# Antibody mutations at a helix-and-strand site on urease subunit gamma

An aspartate projects from a helix near the N-terminus of urease subunit gamma, our target from Pseudomonadota. It offers a charged handhold beside a hydrophobic patch and an exposed strand edge. The binder is an antibody Fv. All structures and binding outcomes here are computed, not measured.

Target: MQLTPREFDKLLVYAMADVALKRKAKGLKLNYPEAVAVISAVALDGARAGKTIEEVTQDASAALTKADVMEGVADLIPMVQIEAVFTDGSRLVTVHTPIQ

Starting design: VH: QITLKESGPTLVKPTQTLTLTCTVSGFSISGTTLHWIRQPPGKALEWLGVIVFGIIWLYNAAFMSRLTITKDNSKNQVVLTMNNMDPVDTATYYCARQSPDHGAFDYWGQGTLVTVSS VL: DIQMTQSPSSLSASVGDRVTITCKASQDIDDYLAWYQQKPGKAPKLLIYDADSLETGVPDRFSGSGYGTDFTFTISSLQPEDIATYFCQQYINYHRTFGQGTKLEIK

Folding the sequences together gives this model.
């Protein structure tokens, strides 16, 4: 299977996020990389669905709460940035304090 | 084979902006996770930030207000930009690859000493 | 941040001695711990990953053990070329943190 570099990068994020969401559905708390993957996947998926960067940023900010993650994880993620493809091209989604 | 090399100025004045380039060979920055780390003289290594899989950026909170990491896939380069340099920022700066197999840093650049002084 | 505390900060030993360095994490990091060797003026070199796995090309006199919060690094028979600073690193998080290092000297 031949993927473009950008397609490959997104696949890695989506795969990790899928595993993390299955853990969350079982009531397990997410660790640091799982939380990052979920937040990022929400942004990537929203951009592909045709949402605006403002909508995507809001969705990613609402993806996880402190109750969803292991102790200390929220404080380790003061900001995350994701390169996402929107209908008008690639843009950098910045999510400040994504876990509250 | 696999190499990482930091390049940029070795002397910067206080308040100036530092720009360092990590040039990567032997693997693509796409799909890889690359970190920037620094080591002040005689002190412990200090993590600055990372590009995860080439599309997610994370920064150390202590530096994020003045630190930017960018990339150029066509040149296979990752660039560190740090604003408002201070003498306490004097350190050797490294880029390092996170091993895809285990996650530790399997390859490091040689590092570049950046001195911040008037 | 996950704080990594190494002991001792410096160590002097004779060629052929068994050397032991410890590293303690402020919280459970499973086995996501690496040990590095850093010689003066050089970049760090990975010796041990996953707490006890030897990196390719590293002599087998180097070893590691531990799980959770307490980790040990051992040189079974010290050689003259082992003069360096050794430090641990947790990698359970992208925000890496490092031990302060142990400076090893030969008597």
């Amino acid at each position: 299977m031949q993927l473009t570099p950008r397609e490959f990068d997104k696949l890695l994020v989506y795969a990790m996020a899928d595993v993390a969401l299955k853990r969350k559905a079982k009531g397990l708390k997410l660790n640091y990389p799982e939380a990052v993957a979920v937040i990022s996947a929400v942004a990537l998926d929203g951009a592909r669905a045709g949402k605006t960067i403002e909508e995507v940023t809001q969705d990613a900010s609402a993806a996880l709460t402190k109750a969803d993650v292991m102790e200390g994880v929220a404080d380790l993620i003061p900001m995350v940035q994701i390169e996402a493809v929107f209908t008008d091209g690639s843009r950098l989604v910045t999510v400040h304090t994504p876990i509250q | 084979q696999i190499t990482l090399k930091e390049s940029g100025p070795t002397l910067v004045k206080p308040t100036q902006t530092l720009t360092l380039t990590c040039t990567v060979s032997g693997f693509s920055i796409s799909g890889t996770t690359l970190h920037w780390i620094r080591q002040p003289p005689g002190k412990a290594l200090e993590w600055l930030g990372v590009i995860v899989f080439g599309i997610i950026w994370l920064y150390n909170a202590a530096f994020m207000s003045r630190l930017t990491i960018t990339k150029d896939n066509s040149k296979n380069q990752v660039v560190l930009t740090m604003n408002n340099m201070d003498p306490v920022d004097t350190a050797t700066y490294y880029c390092a690859r996170q091993s895809p197999d285990h996650g530790a840093f399997d390859y490091w650049g040689q590092g570049t000493l950046v001195t911040v002084s008037s | 941040d996950i704080q990594m505390t190494q002991s001792p900060s410096s160590l002097s030993a004779s060629v052929g001695d068994r050397v032991t360095i410890t590293c303690k994490a402020s919280q459970d990091i499973d086995d996501y711990l690496a040990w590095y060797q850093q010689k003066p003026g050089k970049a760090p070199k990975l010796l041990i990953y996953d707490a006890d796995s030897l990196e390719t090309g590293v002599p087998d006199r180097f070893s590691g053990s531990g799980y959770g919060t307490d980790f040990t690094f051992t040189i079974s028979s010290l050689q003259p070329e082992d003069i360096a600073t050794y430090f641990c690193q947790q990698y359970i998080n992208y925000h890496r943190t490092f031990g302060q290092g142990t400076k090893l000297e030969i008597k």

Binder residues carry the prefix H: (heavy chain) or L: (light chain), and target residues have none. Numbering is sequential along each chain.

In the starting model, H:Ser30 and H:Gly31 of CDR-H1 hydrogen-bond to that aspartate, Asp9. CDR-H2 lies against the helices and pairs its backbone with Gln81 and Glu83, while CDR-L3 meets Tyr32.

## Trial 1: H:Tyr59Thr/L:Asn93Phe

H:Tyr59 in CDR-H2 rests on Met79, and L:Asn93 in CDR-L3 touches Tyr32 and Leu76. H:Tyr59Thr/L:Asn93Phe is predicted to be a large setback, so the starting design stays.

The variant cannot be placed reliably on the target. Threonine may cover Met79 poorly, or phenylalanine may crowd its neighbours, but the two effects cannot be separated.

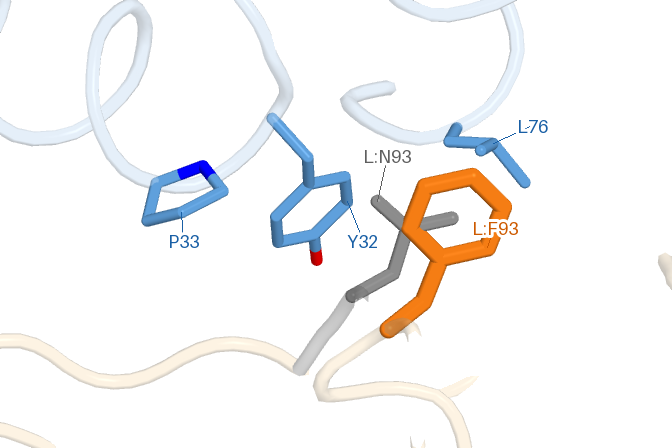
L:Asn93Phe, with the old side chain in gray, the new one in orange, and target residues Tyr32, Pro33 and Leu76 in blue. Throughout, dashed lines are the polar contacts of just the one model drawn; some don't hold up in repeat predictions, and the text doesn't count them.

## Trial 2: H:Asp101Tyr/H:Phe105Ile

Neither of these CDR-H3 residues has a consistent contact with the target. Swapped into the running best, H:Asp101Tyr/H:Phe105Ile boosts predicted binding, and both mutations are carried forward.

The new residues also lack lasting contacts, so the interface does not explain the gain. An indirect effect on loop shape or charge is possible.

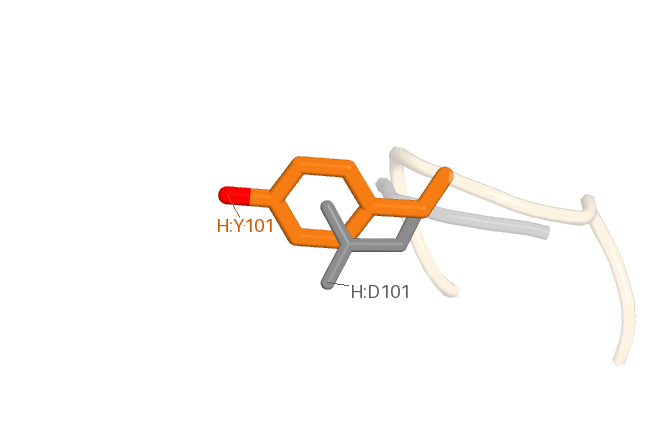
H:Asp101Tyr, with no target residue near enough to draw.

## Trial 3: H:Gly54Glu

H:Gly54 in CDR-H2 only grazes Glu83. With H:Gly54Glu, the modelled complex seems more loosely bound, and the running best is unchanged.

The glutamate lies against Asp9, bringing two negative charges together. H:Ser30 gains packing against Pro5, while H:Ile56 loses Val13. In this design, the added packing may not repay the repulsion and the lost contact.

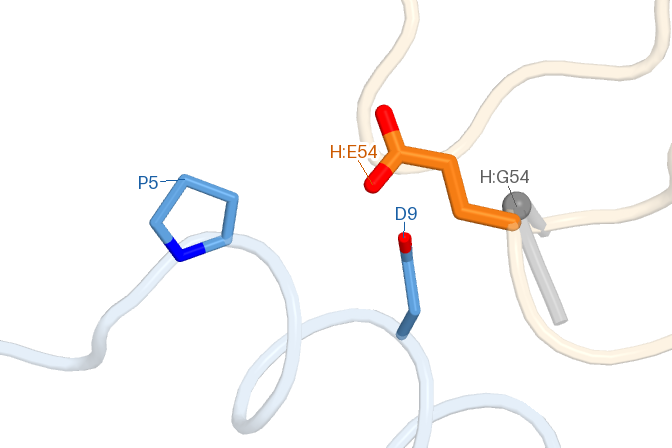
H:Gly54Glu beside Pro5 and Asp9.

## Trial 4: H:Ile55Leu/H:Trp57His/H:Tyr59His

In CDR-H2, H:Ile55 touches Asp9 and Lys10, H:Trp57 covers Gln81, Glu83 and Leu92, and H:Tyr59 meets Met79. With all three mutations in place, the binder is expected to bind more loosely, so they are dropped.

The backbone pairing survives and H:Ser30 gains packing against Pro5, but H:His57 does not reach Glu83. Smaller, more polar histidines may suit Leu92 and Met79 less well, though the leucine's different branching could also matter.

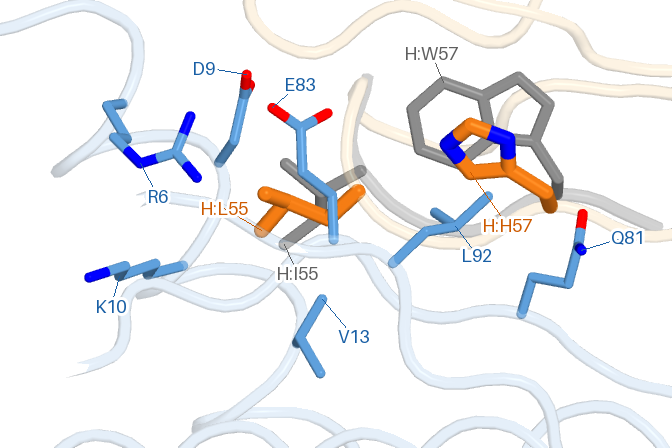
H:Ile55Leu/H:Trp57His among Asp9, Lys10, Gln81, Glu83 and Leu92.

## Trial 5: H:Gly31Trp/H:Phe53Ile

H:Gly31 bonds to Asp9 through its backbone, and H:Phe53 of CDR-H2 sits on Leu12 and Val13. H:Gly31Trp/H:Phe53Ile is computed to be a major setback and is discarded.

No dependable binding arrangement emerges. Tryptophan may be too bulky where glycine approaches the helix, and isoleucine may cover the hydrophobic patch less fully than a ring.

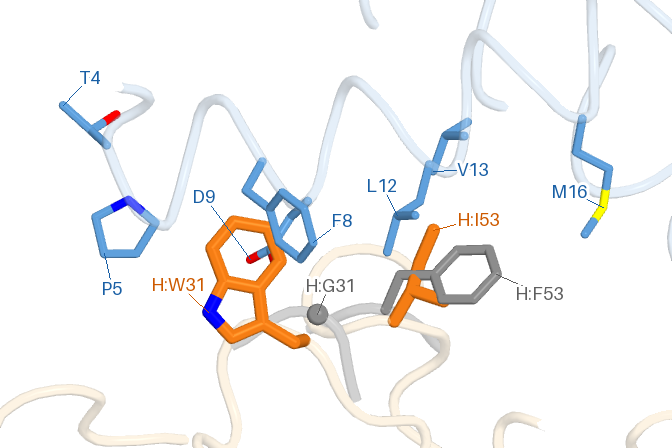
H:Gly31Trp/H:Phe53Ile laid onto the earlier design's pose, near Asp9, Leu12, Val13 and Met16.

## Trial 6: H:Ile55His/H:Trp57Asn/L:Tyr94Ile

H:Ile55 contacts Asp9 and Lys10, H:Trp57 spans Gln81, Glu83 and Leu92, and L:Tyr94 leans on Tyr32. Swapped into the running best, these mutations severely impair predicted binding, and none is kept.

The binder's position becomes uncertain. Losing two large rings and making H:55 polar plausibly removes too much hydrophobic packing.

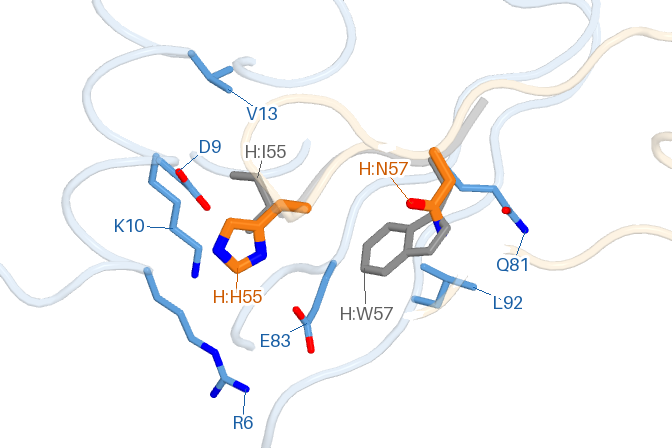
H:Ile55His/H:Trp57Asn with Asp9, Lys10, Gln81, Glu83 and Leu92.

## Trial 7: H:Trp57Phe/L:Tyr91His/L:Asn93Val

H:Trp57 lies across Gln81, Glu83 and Leu92. In CDR-L3, L:Asn93 touches Tyr32, while L:Tyr91 has no regular target partner. With H:Trp57Phe/L:Tyr91His/L:Asn93Val, the modelled complex seems much more tightly bound, and this design becomes the running best.

H:Phe57 keeps the backbone bond to Gln81 and the packing against Gln81 and Leu92, but gives up Glu83. L:Val93 still meets Tyr32, L:His91 remains unengaged, and H:Ser30 adds packing against Pro5. Compact nonpolar side chains may suit Leu92 and Tyr32, but no single mutation can take the credit.

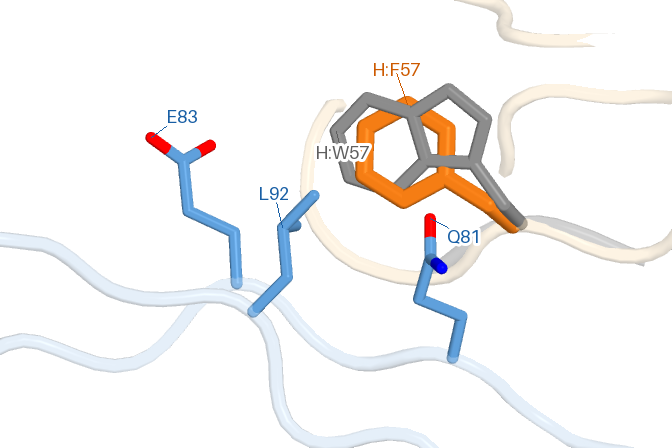
H:Trp57Phe against Gln81, Glu83 and Leu92.

## Trial 8: H:Ser30Thr/H:Phe53Asn/H:Phe57Tyr

H:Ser30 hydrogen-bonds to Asp9 and the Pro5 backbone. H:Phe53 touches Asp9 and Leu12, and H:Phe57 covers Gln81 and Leu92. Once these mutations are made, the binder is expected to bind far more loosely, so they are set aside.

H:Thr30 touches Pro5 but makes neither hydrogen bond, H:Asn53 retains only Leu12, and H:Ile56 loses Val13. H:Tyr57 preserves the phenylalanine's contacts, which points tentatively to the other two mutations.

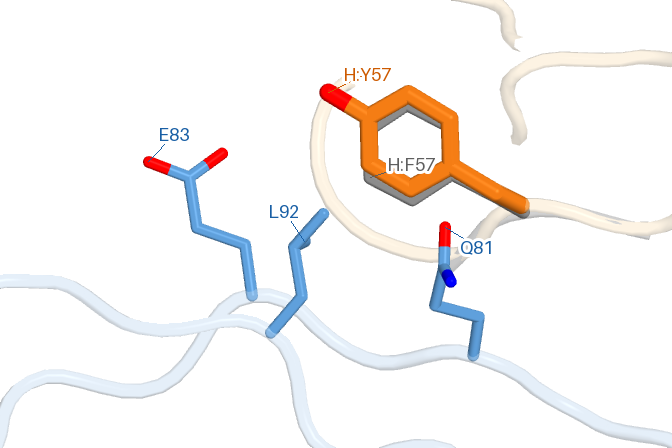
H:Phe57Tyr beside Gln81, Glu83 and Leu92.

## Trial 9: H:Ser30Thr/H:Ile55Ser/H:Phe57Tyr

H:Ser30 bonds to Pro5 and Asp9, H:Ile55 nestles against Asp9, Lys10 and Leu44, and H:Phe57 rests on Gln81 and Leu92. H:Ser30Thr/H:Ile55Ser/H:Phe57Tyr is predicted to be a large step back and is not retained.

H:Thr30 no longer holds the target. H:Ser55 keeps only its backbone bond to Glu83, while H:Tyr57 maintains the old contacts. A weakened grip on the Asp9 helix is the likely cause.

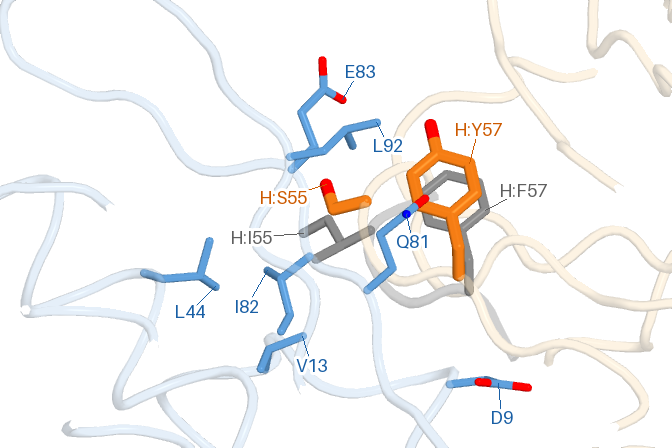
H:Ile55Ser/H:Phe57Tyr near Asp9, Leu44, Gln81, Glu83 and Leu92.

## Trial 10: H:Gly54Glu

H:Gly54 now brushes both Asp9 and Glu83. Swapped into the running best, H:Gly54Glu strengthens predicted binding and is carried forward.

The glutamate again lies against Asp9 despite their like charges, and this time H:Ile55 gains contact with Val13. The same mutation was unfavourable in trial 3, so the three mutations kept since then may let the loop settle differently, allowing packing to outweigh repulsion.

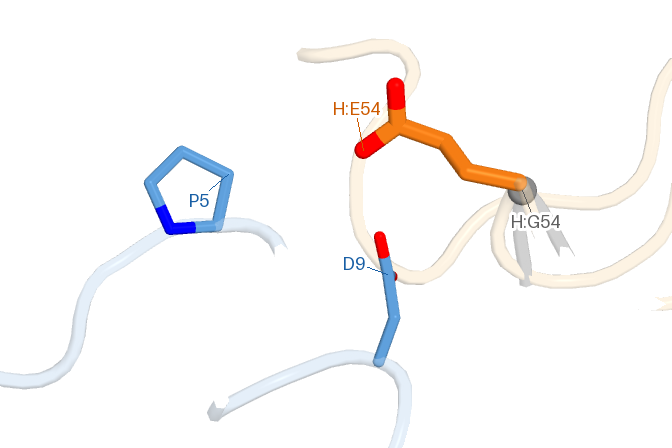
H:Gly54Glu next to Pro5 and Asp9.

## Trial 11: H:Ile55His

H:Ile55 fits among Asp9, Lys10, Val13 and Leu44, with its backbone bonded to Glu83. With H:Ile55His, the modelled complex seems far more loosely bound, so isoleucine stays.

Histidine keeps the backbone bond but trades Val13 and Leu44 for Arg6. H:Ser30 and H:Gly31 lose their hydrogen bonds to the helix. A new backbone bond from H:Glu54 to Asp9 apparently cannot compensate, nor can H:Leu58 meeting Val80 and H:Ala61 meeting Pro78. The polar ring probably fits this hydrophobic spot poorly and shifts the binder.

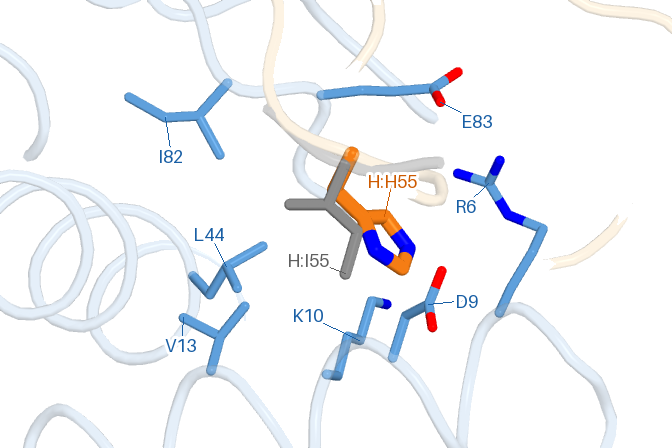
H:Ile55His among Arg6, Asp9, Lys10, Val13, Leu44 and Glu83.

## Trial 12: H:Phe57Ser

H:Phe57 shields Gln81 and Leu92 while its backbone pairs with Gln81. Once H:Phe57Ser is introduced, the binder is expected to bind much more loosely, and phenylalanine is retained.

The model gives no trustworthy placement. This single mutation suggests that the strand pairing needs support from a large side chain lying across the target's sheet.

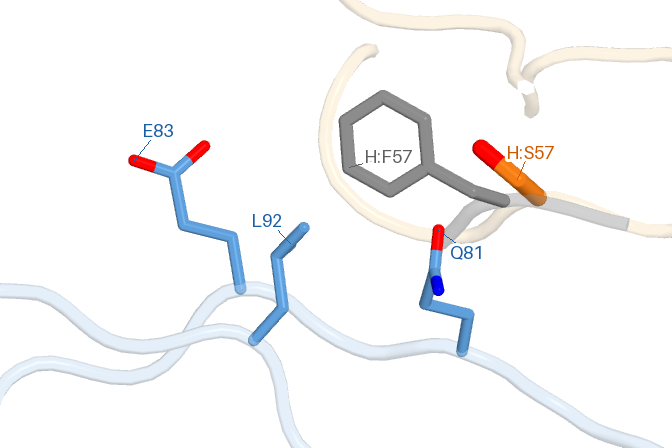
H:Phe57Ser facing Gln81, Glu83 and Leu92.

## Trial 13: H:Ser30Arg

H:Ser30 sits against Pro5 and hydrogen-bonds to its backbone and to Asp9. H:Ser30Arg is computed to be a major setback and is left out.

Arginine still touches Pro5, but it loses both hydrogen bonds and forms no salt bridge with Asp9. H:Glu54 also loses its packing against Asp9. Since the threonine variants lack those bonds too, the position probably depends on serine's small size as well as its hydroxyl.

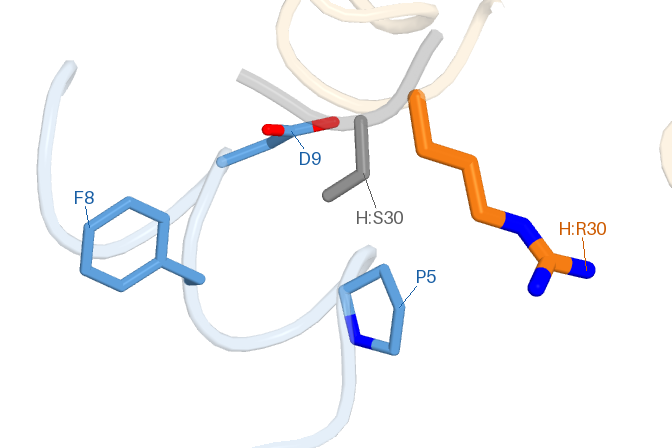
H:Ser30Arg beside Pro5, Phe8 and Asp9.

## Trial 14: H:Gly31Asp/H:Phe57Ser

The H:Gly31 backbone bonds to Asp9, and H:Phe57 covers Gln81 and Leu92. Swapped into the running best, H:Gly31Asp/H:Phe57Ser sharply impairs predicted binding and is discarded.

The complex is too uncertain to read contacts from. H:Phe57Ser is very damaging alone, so any extra cost of placing an aspartate near Asp9 is unknown.

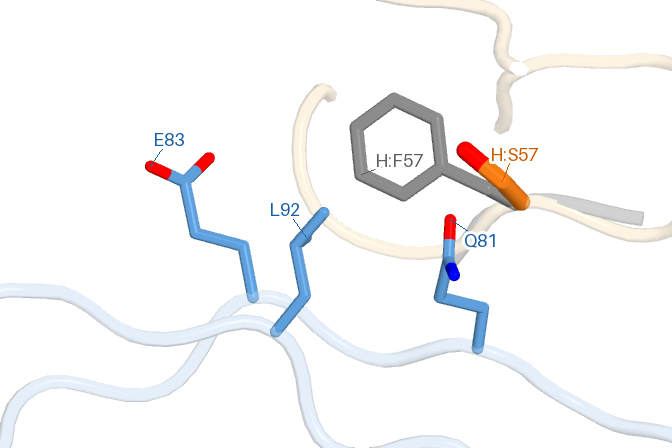
H:Phe57Ser with Gln81, Glu83 and Leu92.

## Trial 15: H:Phe53Thr/L:Ile92Val/L:Val93Thr

H:Phe53 lies on Asp9, Leu12 and Met16. L:Ile92 skims Tyr32, and L:Val93 contacts Tyr32 and Leu76. With these three mutations, the modelled complex seems far more loosely bound, and the running best stands.

No reliable arrangement is found. The threonines may weaken two hydrophobic patches at once, though each mutation's share is unresolved.

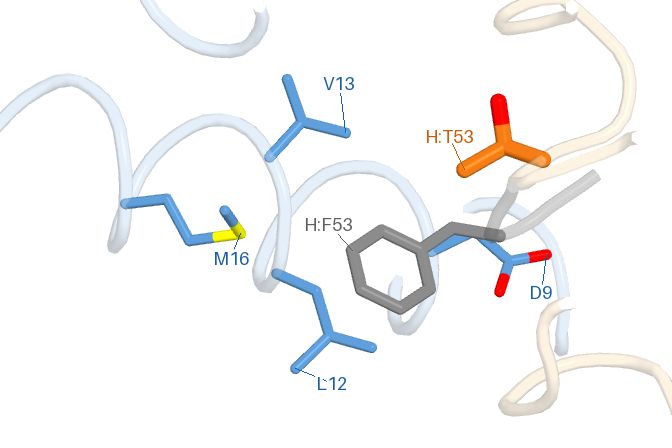
H:Phe53Thr laid onto the earlier design's pose, beside Asp9, Leu12, Val13 and Met16.

## The resulting design

The overall best comes from trial 10 and carries H:Gly54Glu/H:Trp57Phe/H:Asp101Tyr/H:Phe105Ile/L:Tyr91His/L:Asn93Val. It is predicted to bind far better than the starting design, and its interface is modelled with confidence.

Final design: VH: QITLKESGPTLVKPTQTLTLTCTVSGFSISGTTLHWIRQPPGKALEWLGVIVFEIIFLYNAAFMSRLTITKDNSKNQVVLTMNNMDPVDTATYYCARQSPYHGAIDYWGQGTLVTVSS VL: DIQMTQSPSSLSASVGDRVTITCKASQDIDDYLAWYQQKPGKAPKLLIYDADSLETGVPDRFSGSGYGTDFTFTISSLQPEDIATYFCQQHIVYHRTFGQGTKLEIK

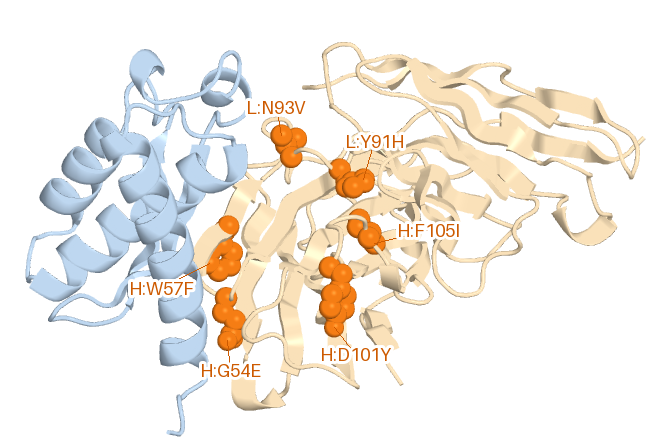
The whole final complex, with the target pale blue, the binder pale orange, and side chains that differ from the start as orange spheres.

## What this target wants from a binder

At the Asp9 helix, the predictions favour small residues that allow close hydrogen bonding: serine at H:30 and, less certainly, glycine at H:31. Nearby they favour hydrophobic packing, with H:Ile55 against Val13 and Leu44, H:Ile56 against Val36 and Ser40, and H:Phe53 over Leu12 and Met16. H:Ile56 is never varied, and H:Phe53 changes only alongside other residues.

Along the strand, the favoured design pairs the backbones of H:55 and H:57 with Glu83 and Gln81. It lays H:Phe57 over Leu92 and H:Tyr59 over Met79, while framework residue H:Lys71 forms a salt bridge with Glu83. On the light chain, a compact nonpolar L:Val93 and an aromatic L:Tyr94 cover Tyr32.

The clearest things to avoid, each predicted to be very harmful alone, are arginine at H:30, histidine at H:55 and serine at H:57. Glutamate at H:54 helps in one background and hurts in another, so it needs judging afresh in each design.